# Side-chain changes in a minibinder against FaeI

The starting design is a 64-residue minibinder that sits against two strand edges of FaeI, a minor subunit of the K88 fimbriae of Escherichia coli.

Target sequence: WNTPGEDFSGELKLEGAVTSTRNPWVWKVGQGNESLEVKQSRGVRDGEQGIPVALPALTVLLGKTTLTTPAGREGLSPGVSYGKGAEGFSLEWTAPGMAKVTLPVTGDKNVRAGTFTFRMQAAGVLRHMQDGQPVYTGVYDDLNANGLPGESTAMKTSDIPGTLQTMFSGEGPSWLQTMTVSGYSGVSHFSDASLRQVEGVYGAQIVAGGGELHLNGAMPERWRVSLPVSIEYQ

Starting binder sequence: GEIRKVFVYKENLEINKDGTIDLEDVEEYIELVESAEYGKEVEVVIKSVEITVDGLIVEVEELN

The binder's second strand pairs with the end of the target chain, with backbone hydrogen bonds from Lys47, Val49 and Ile51 to target Tyr233, Ile231 and Val229. Binder Ile21, in a loop, and Leu23, in the helix that follows, bond similarly to target Trp27 and Trp25. Salt bridges join binder Asp18 to target Lys64, and binder Glu27 and Glu31 to target Arg22.

All structures are computed, and each outcome reflects how a structure prediction rates the interface, not a measurement. Below, residues belong to the binder unless marked as the target's.

## Design 1

With Asp18Lys, Gly19Gln and Lys47Asp, the design is expected to be a far weaker binder than the start, which remains the running best. The prediction cannot place it reliably. Lysine at 18 would put a positive charge where aspartate pairs with target Lys64, a plausible cost that cannot be separated from the other changes.

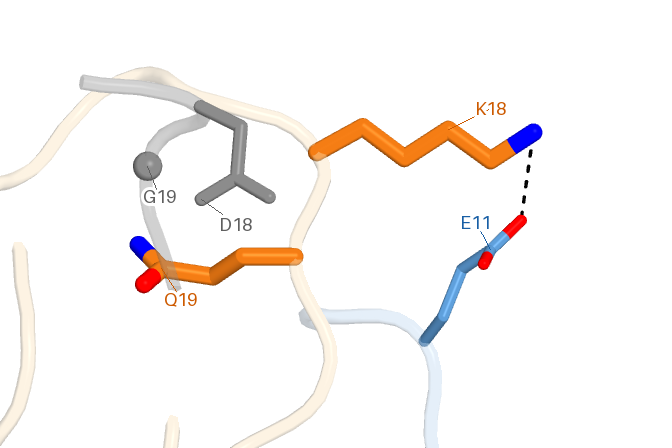
Asp18Lys and Gly19Gln near target Glu11, with the old binder overlaid on the new pose; old side chains are gray, new ones orange and target residues blue. Dashes in these pictures mark polar contacts in a single prediction; the description keeps to bonds found in a majority of the models.

## Design 2

Glu50Arg comes out behind the start in the prediction and is dropped. On the pairing strand, glutamate rests against target Ser230. Arginine hydrogen-bonds to that serine but brings its positive charge near target Lys84, and the repulsion may outweigh the new bond in this setting.

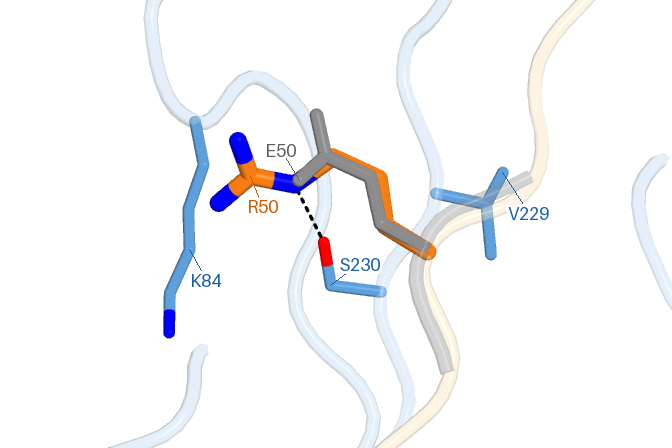
Glu50Arg beside target Lys84, Val229 and Ser230.

## Design 3

Leu23Met is expected to give a far stronger binder, and this becomes the running best. Methionine keeps leucine's backbone bond and its packing against target Asn23, Trp25 and Trp27, but loses target Tyr233. Elsewhere, Asp18 now packs against target Glu171. A flexible, sulfur-containing chain may fit the tryptophans well, although the contacts do not explain so large a gain.

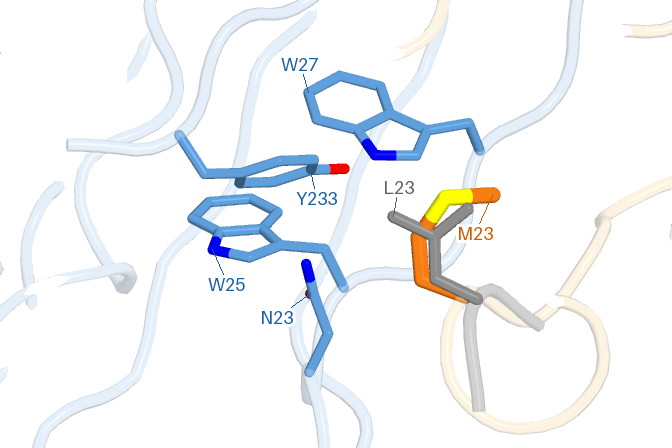
Leu23Met among target Asn23, Trp25, Trp27 and Tyr233.

## Design 4

Val33Phe, Val45Arg and Ile51Phe together come out ahead in the prediction, and all are carried forward. Isoleucine at 51 touches target Val29 and Val229; phenylalanine also reaches target Trp27 and Ile231, apparently covering this hydrophobic patch more fully. Arg45 forms a salt bridge with target Glu74 where valine has no lasting contact, while position 33 stays off the interface. No single change can be given the credit.

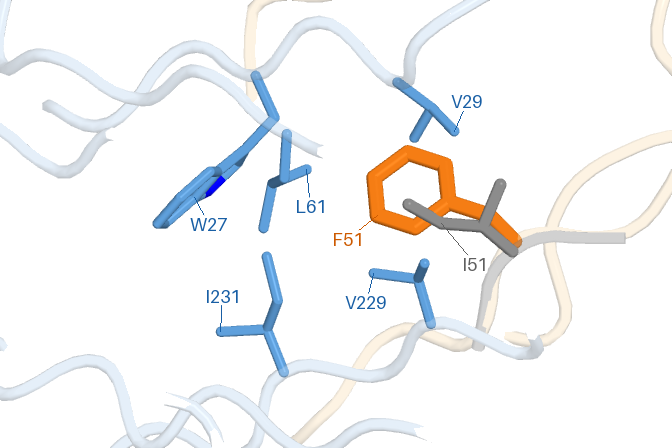
Ile51Phe with target Trp27, Val29, Leu61, Val229 and Ile231.

## Design 5

Combining Asp22Pro, Glu24Arg and Glu50Arg puts the design slightly ahead in the prediction, making it the running best. Proline keeps aspartate's contact with target Val26 and may stiffen the loop before the helix. Position 24 still touches target Arg22 and now reaches target Leu67. Arg50 only grazes the target, and Arg45 loses its salt bridge. Since Glu50Arg is unfavorable alone in design 2, the other changes may be compensating for it.

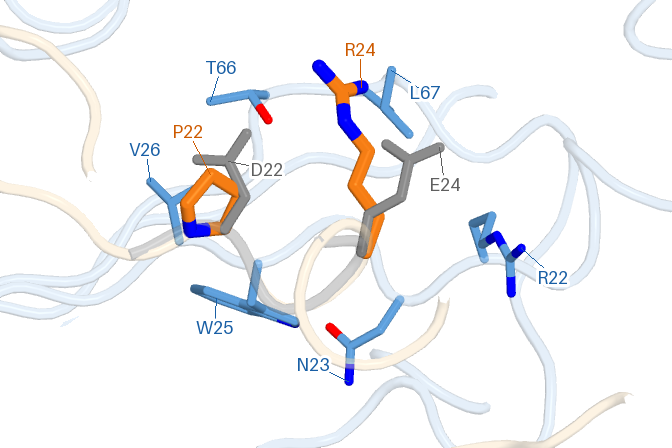
Glu24Arg and Asp22Pro near target Arg22, Val26 and Leu67.

## Design 6

Pro22Thr, Arg50Val and Phe51Glu leave the design far behind in the prediction, so none is kept. Thr22 still touches target Val26, and Val50 rests on target Ser230. Glu51 hydrogen-bonds to target Asn33 but gives up the ring's packing with target Trp27, Val229 and Ile231, and Asp18 loses its salt bridge. A charge in the hydrophobic patch is a likely cause.

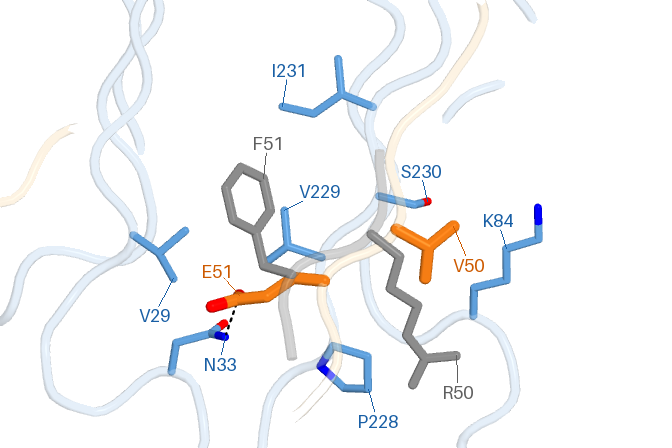
Phe51Glu and Arg50Val with target Val29, Asn33, Val229 and Ser230.

## Design 7

The prediction for Met23Leu, Phe51Ile and Val53Ala is about level with the running best, which stays in place. Leu23 regains target Tyr233, Ile51 packs against target Val29 alone, and Ala53 sits more closely on target Glu34 than valine does. Undoing two earlier changes thus has no clear net cost, which the contacts do not readily explain.

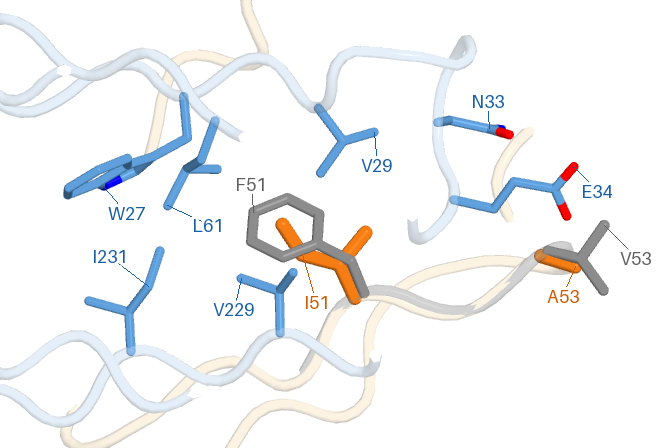
Phe51Ile and Val53Ala near target Trp27, Val29, Glu34 and Val229.

## Design 8

Leu32Glu leaves predicted binding essentially unchanged and is not adopted. Neither side chain at this helix position makes lasting contact with the target, which probably explains the tolerance. Elsewhere, Arg45 recovers its salt bridge and Arg24 stops packing against target Arg22.

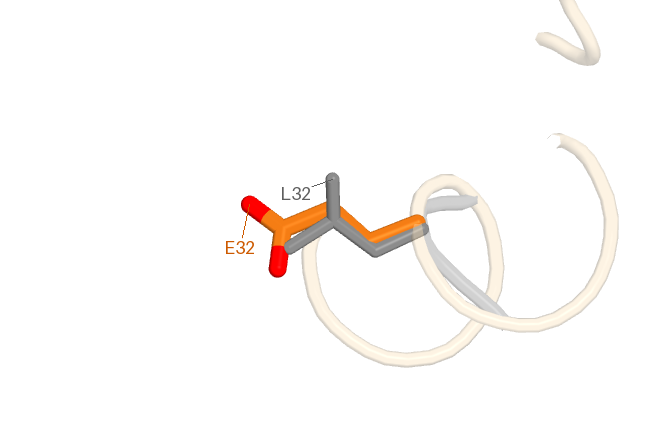
Leu32Glu, with no target residue close enough to draw.

## Design 9

A design carrying Gly19Tyr, Glu43Tyr and Phe51Arg is expected to be a far weaker binder and is set aside. Its placement is too uncertain to read contacts from. Arginine would bring charge to the patch that Phe51 covers, and tyrosine could crowd the loop where Gly19 skims target Trp27 and Lys28. Glu43 has no steady contact to lose.

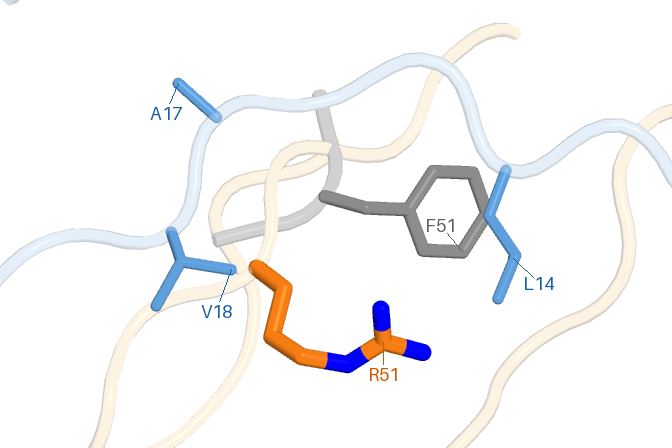
Phe51Arg near target Leu14, Ala17 and Val18, with the old binder overlaid on the new pose.

## Design 10

Ile21Leu, Arg24Thr and Phe51Arg come out far behind in the prediction and are discarded. Again no dependable complex emerges. The change shared with design 9 points to Phe51Arg, although altering Ile21, whose backbone bonds to target Trp27, or shortening Arg24 could also contribute.

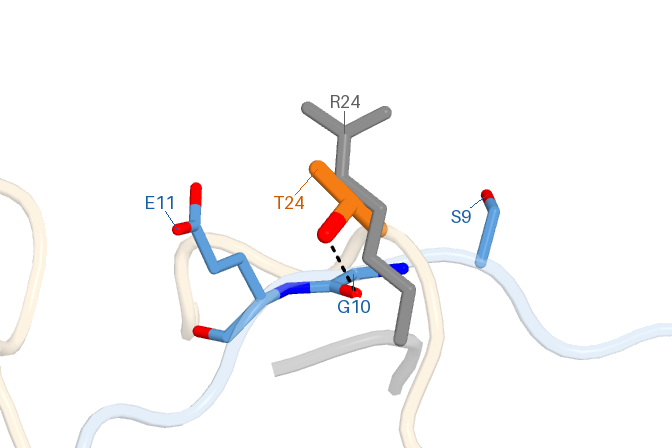
Arg24Thr near target Ser9, Gly10 and Glu11, with the old binder overlaid on the new pose.

## Design 11

With Met23Leu, Arg50Glu and Thr52Lys, predicted binding is much the same, and the running best stands. Leu23 and Glu50 recover their original contacts with target Tyr233 and Ser230, while position 52 loses its faint contact. Lys10 gains a salt bridge with target Glu34, but Pro22, Arg24 and Ile46 each lose some packing, so the effects may cancel.

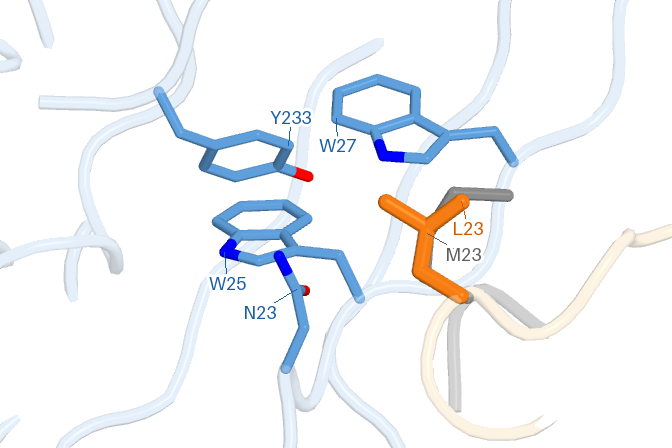
Met23Leu among target Asn23, Trp25, Trp27 and Tyr233.

## Design 12

Asp18His, Thr20Gln and Arg50Phe roughly tie with the running best in the prediction and are not retained. Histidine keeps the backbone bond to target Lys28 and trades the salt bridge with target Lys64 for a hydrogen bond to target Glu171, perhaps an even exchange. Gln20 keeps target Val26 but loses target Trp27, and Phe50 lies against target Pro228 and Ser230.

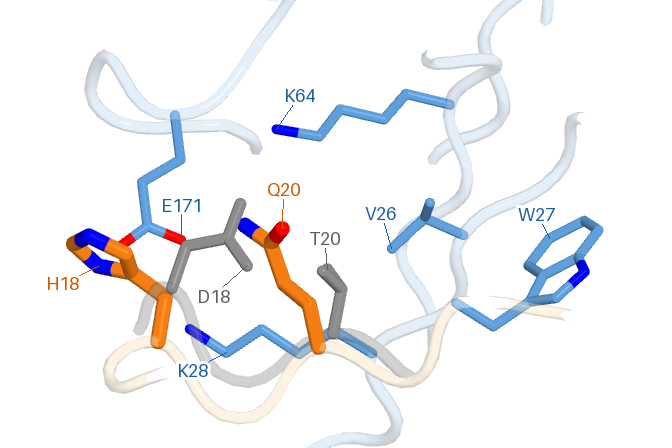
Asp18His and Thr20Gln with target Val26, Trp27, Lys28, Lys64 and Glu171.

## Design 13

Arg24Met, Arg45Tyr and Phe51Tyr are expected to make a weaker binder, so the running best holds. Met24 keeps arginine's contacts, and Tyr45 makes no lasting ones. Tyr51 retains target Val29 and Val229 but loses target Trp27 and Ile231, suggesting that its hydroxyl suits the patch poorly. Asp18 also loses its backbone bond, so the cause is uncertain.

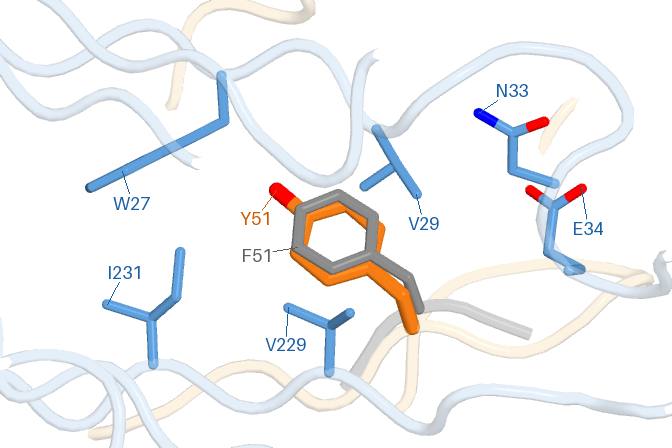
Phe51Tyr with target Trp27, Val29, Val229 and Ile231.

## Design 14

Thr52Lys alone makes no clear difference to the prediction and is left out. Threonine only brushes target Asn33 and Glu34, and lysine brushes the latter without forming a salt bridge. Placing an opposite charge nearby seems insufficient at this edge of the interface.

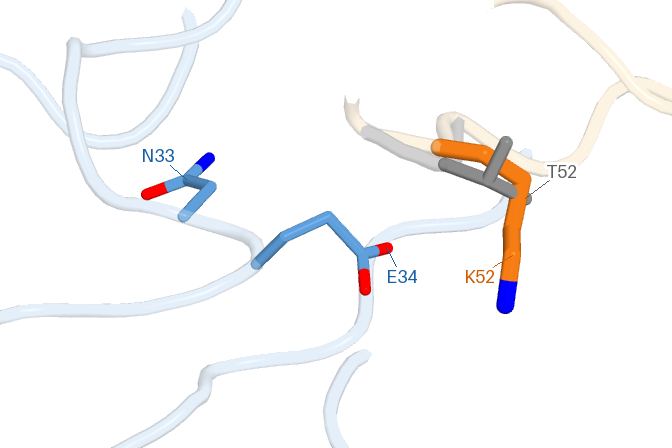
Thr52Lys beside target Asn33 and Glu34.

## Design 15

After Tyr38Leu, the design is expected to bind about as well as the running best, which is kept. This helix position lies off the interface with either residue. Salt bridges appear from Lys10 to target Glu34 and from Arg45 to target Glu74, without a predicted benefit.

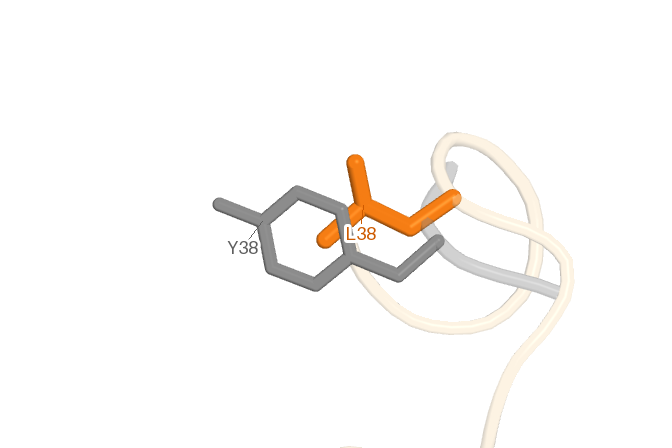
Tyr38Leu, with no target residue near enough to show.

## Design 16

Met23Leu, Arg50Glu and Phe51Ile restore three starting residues and come out about even in the prediction, leaving the running best unchanged. All three recover their original contacts, so position 51 no longer reaches target Trp27 or Ile231. The contacts do not explain the tolerance; the remaining changes at 22, 24, 33 and 45 may make Met23 and Phe51 less important.

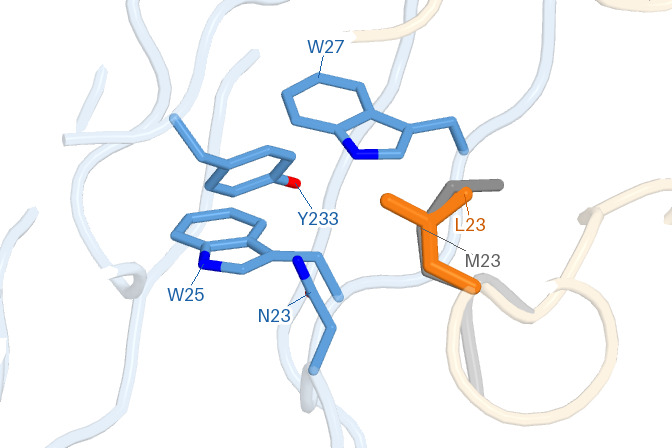
Met23Leu beside target Asn23, Trp25, Trp27 and Tyr233.

## Design 17

Pro22Asp, Ser48Lys and Phe51Ile fall behind in the prediction and are not kept. Asp22 still touches target Val26. Lys48 keeps serine's contact with target Glu232 but approaches target Lys84, Ile51 packs only against target Val29, and Asp18 loses its backbone bond and salt bridge. Because designs 7 and 16 tolerate Ile51, charge repulsion at 48 or a looser loop seems the likelier cause.

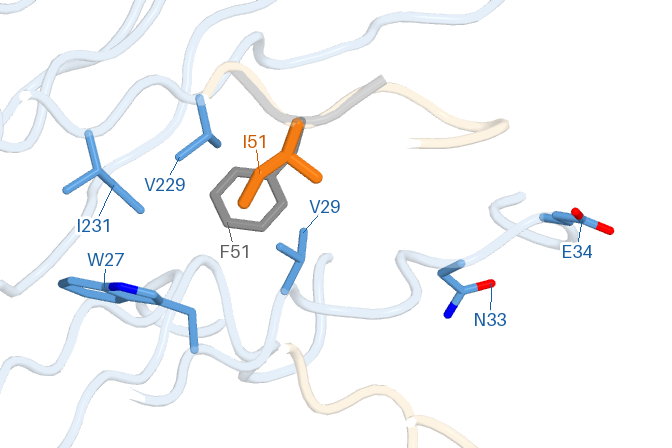
Phe51Ile with target Trp27, Val29, Val229 and Ile231.

## Design 18

With Ile21Met, Glu27Trp and Arg50Tyr, the design is expected to be a far weaker binder and is rejected. No trustworthy arrangement on the target is found. Tryptophan cannot reproduce Glu27's salt bridge with target Arg22, and the hydrogen bond to the backbone of target Asn23 would probably go too. Position 50 accepts a ring in design 12, so suspicion falls mainly on 27 and 21.

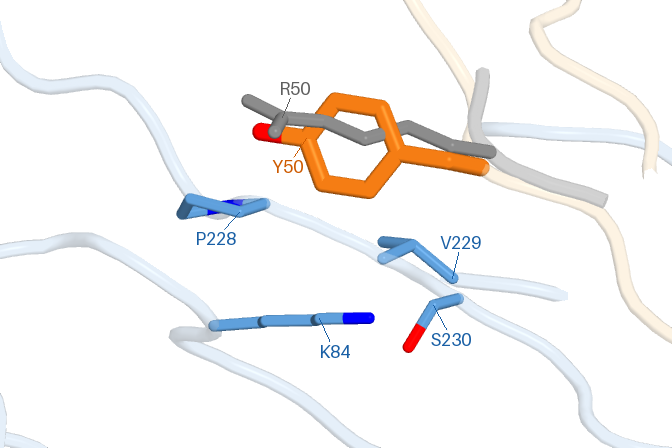
Arg50Tyr near target Lys84, Pro228, Val229 and Ser230, with the old binder overlaid on the new pose.

## The final design and what the target favors

Design 5 is the best overall and is expected to be a far stronger binder than the start, with a confidently predicted interface. It carries Asp22Pro, Leu23Met, Glu24Arg, Val33Phe, Val45Arg, Glu50Arg and Ile51Phe.

Final binder sequence: GEIRKVFVYKENLEINKDGTIPMRDVEEYIELFESAEYGKEVEVRIKSVRFTVDGLIVEVEELN

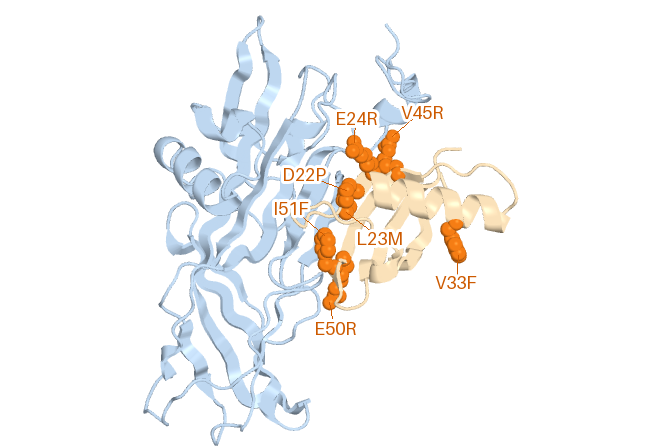
The final complex, with the target pale blue, the binder pale orange and side chains that differ from the start as orange spheres.

The predictions favor a binder whose backbone bonds to both target strand edges, through positions 21 and 23 on one side and 47, 49 and 51 on the other. They favor hydrophobic side chains at 23, against target Trp25 and Trp27, and at 51, against target Val29 and Val229. Methionine at 23 gives the only gain traced to a single change, and phenylalanine at 51 makes the broadest contact, though leucine and isoleucine respectively serve about as well once the other changes are present.

Around this core, the favored design sets Glu27, Glu28 and Glu31 against target Arg22, with proline at 22 and a hydrogen-bonding residue such as aspartate at 18. The changes tried at 32, 38 and 52 matter little. The predictions argue against a charged or polar group at 51, and suggest caution with positive charge near target Lys64 or Lys84 and with replacing Ile21 or Glu27, although most of these warnings rest on changes made in combination.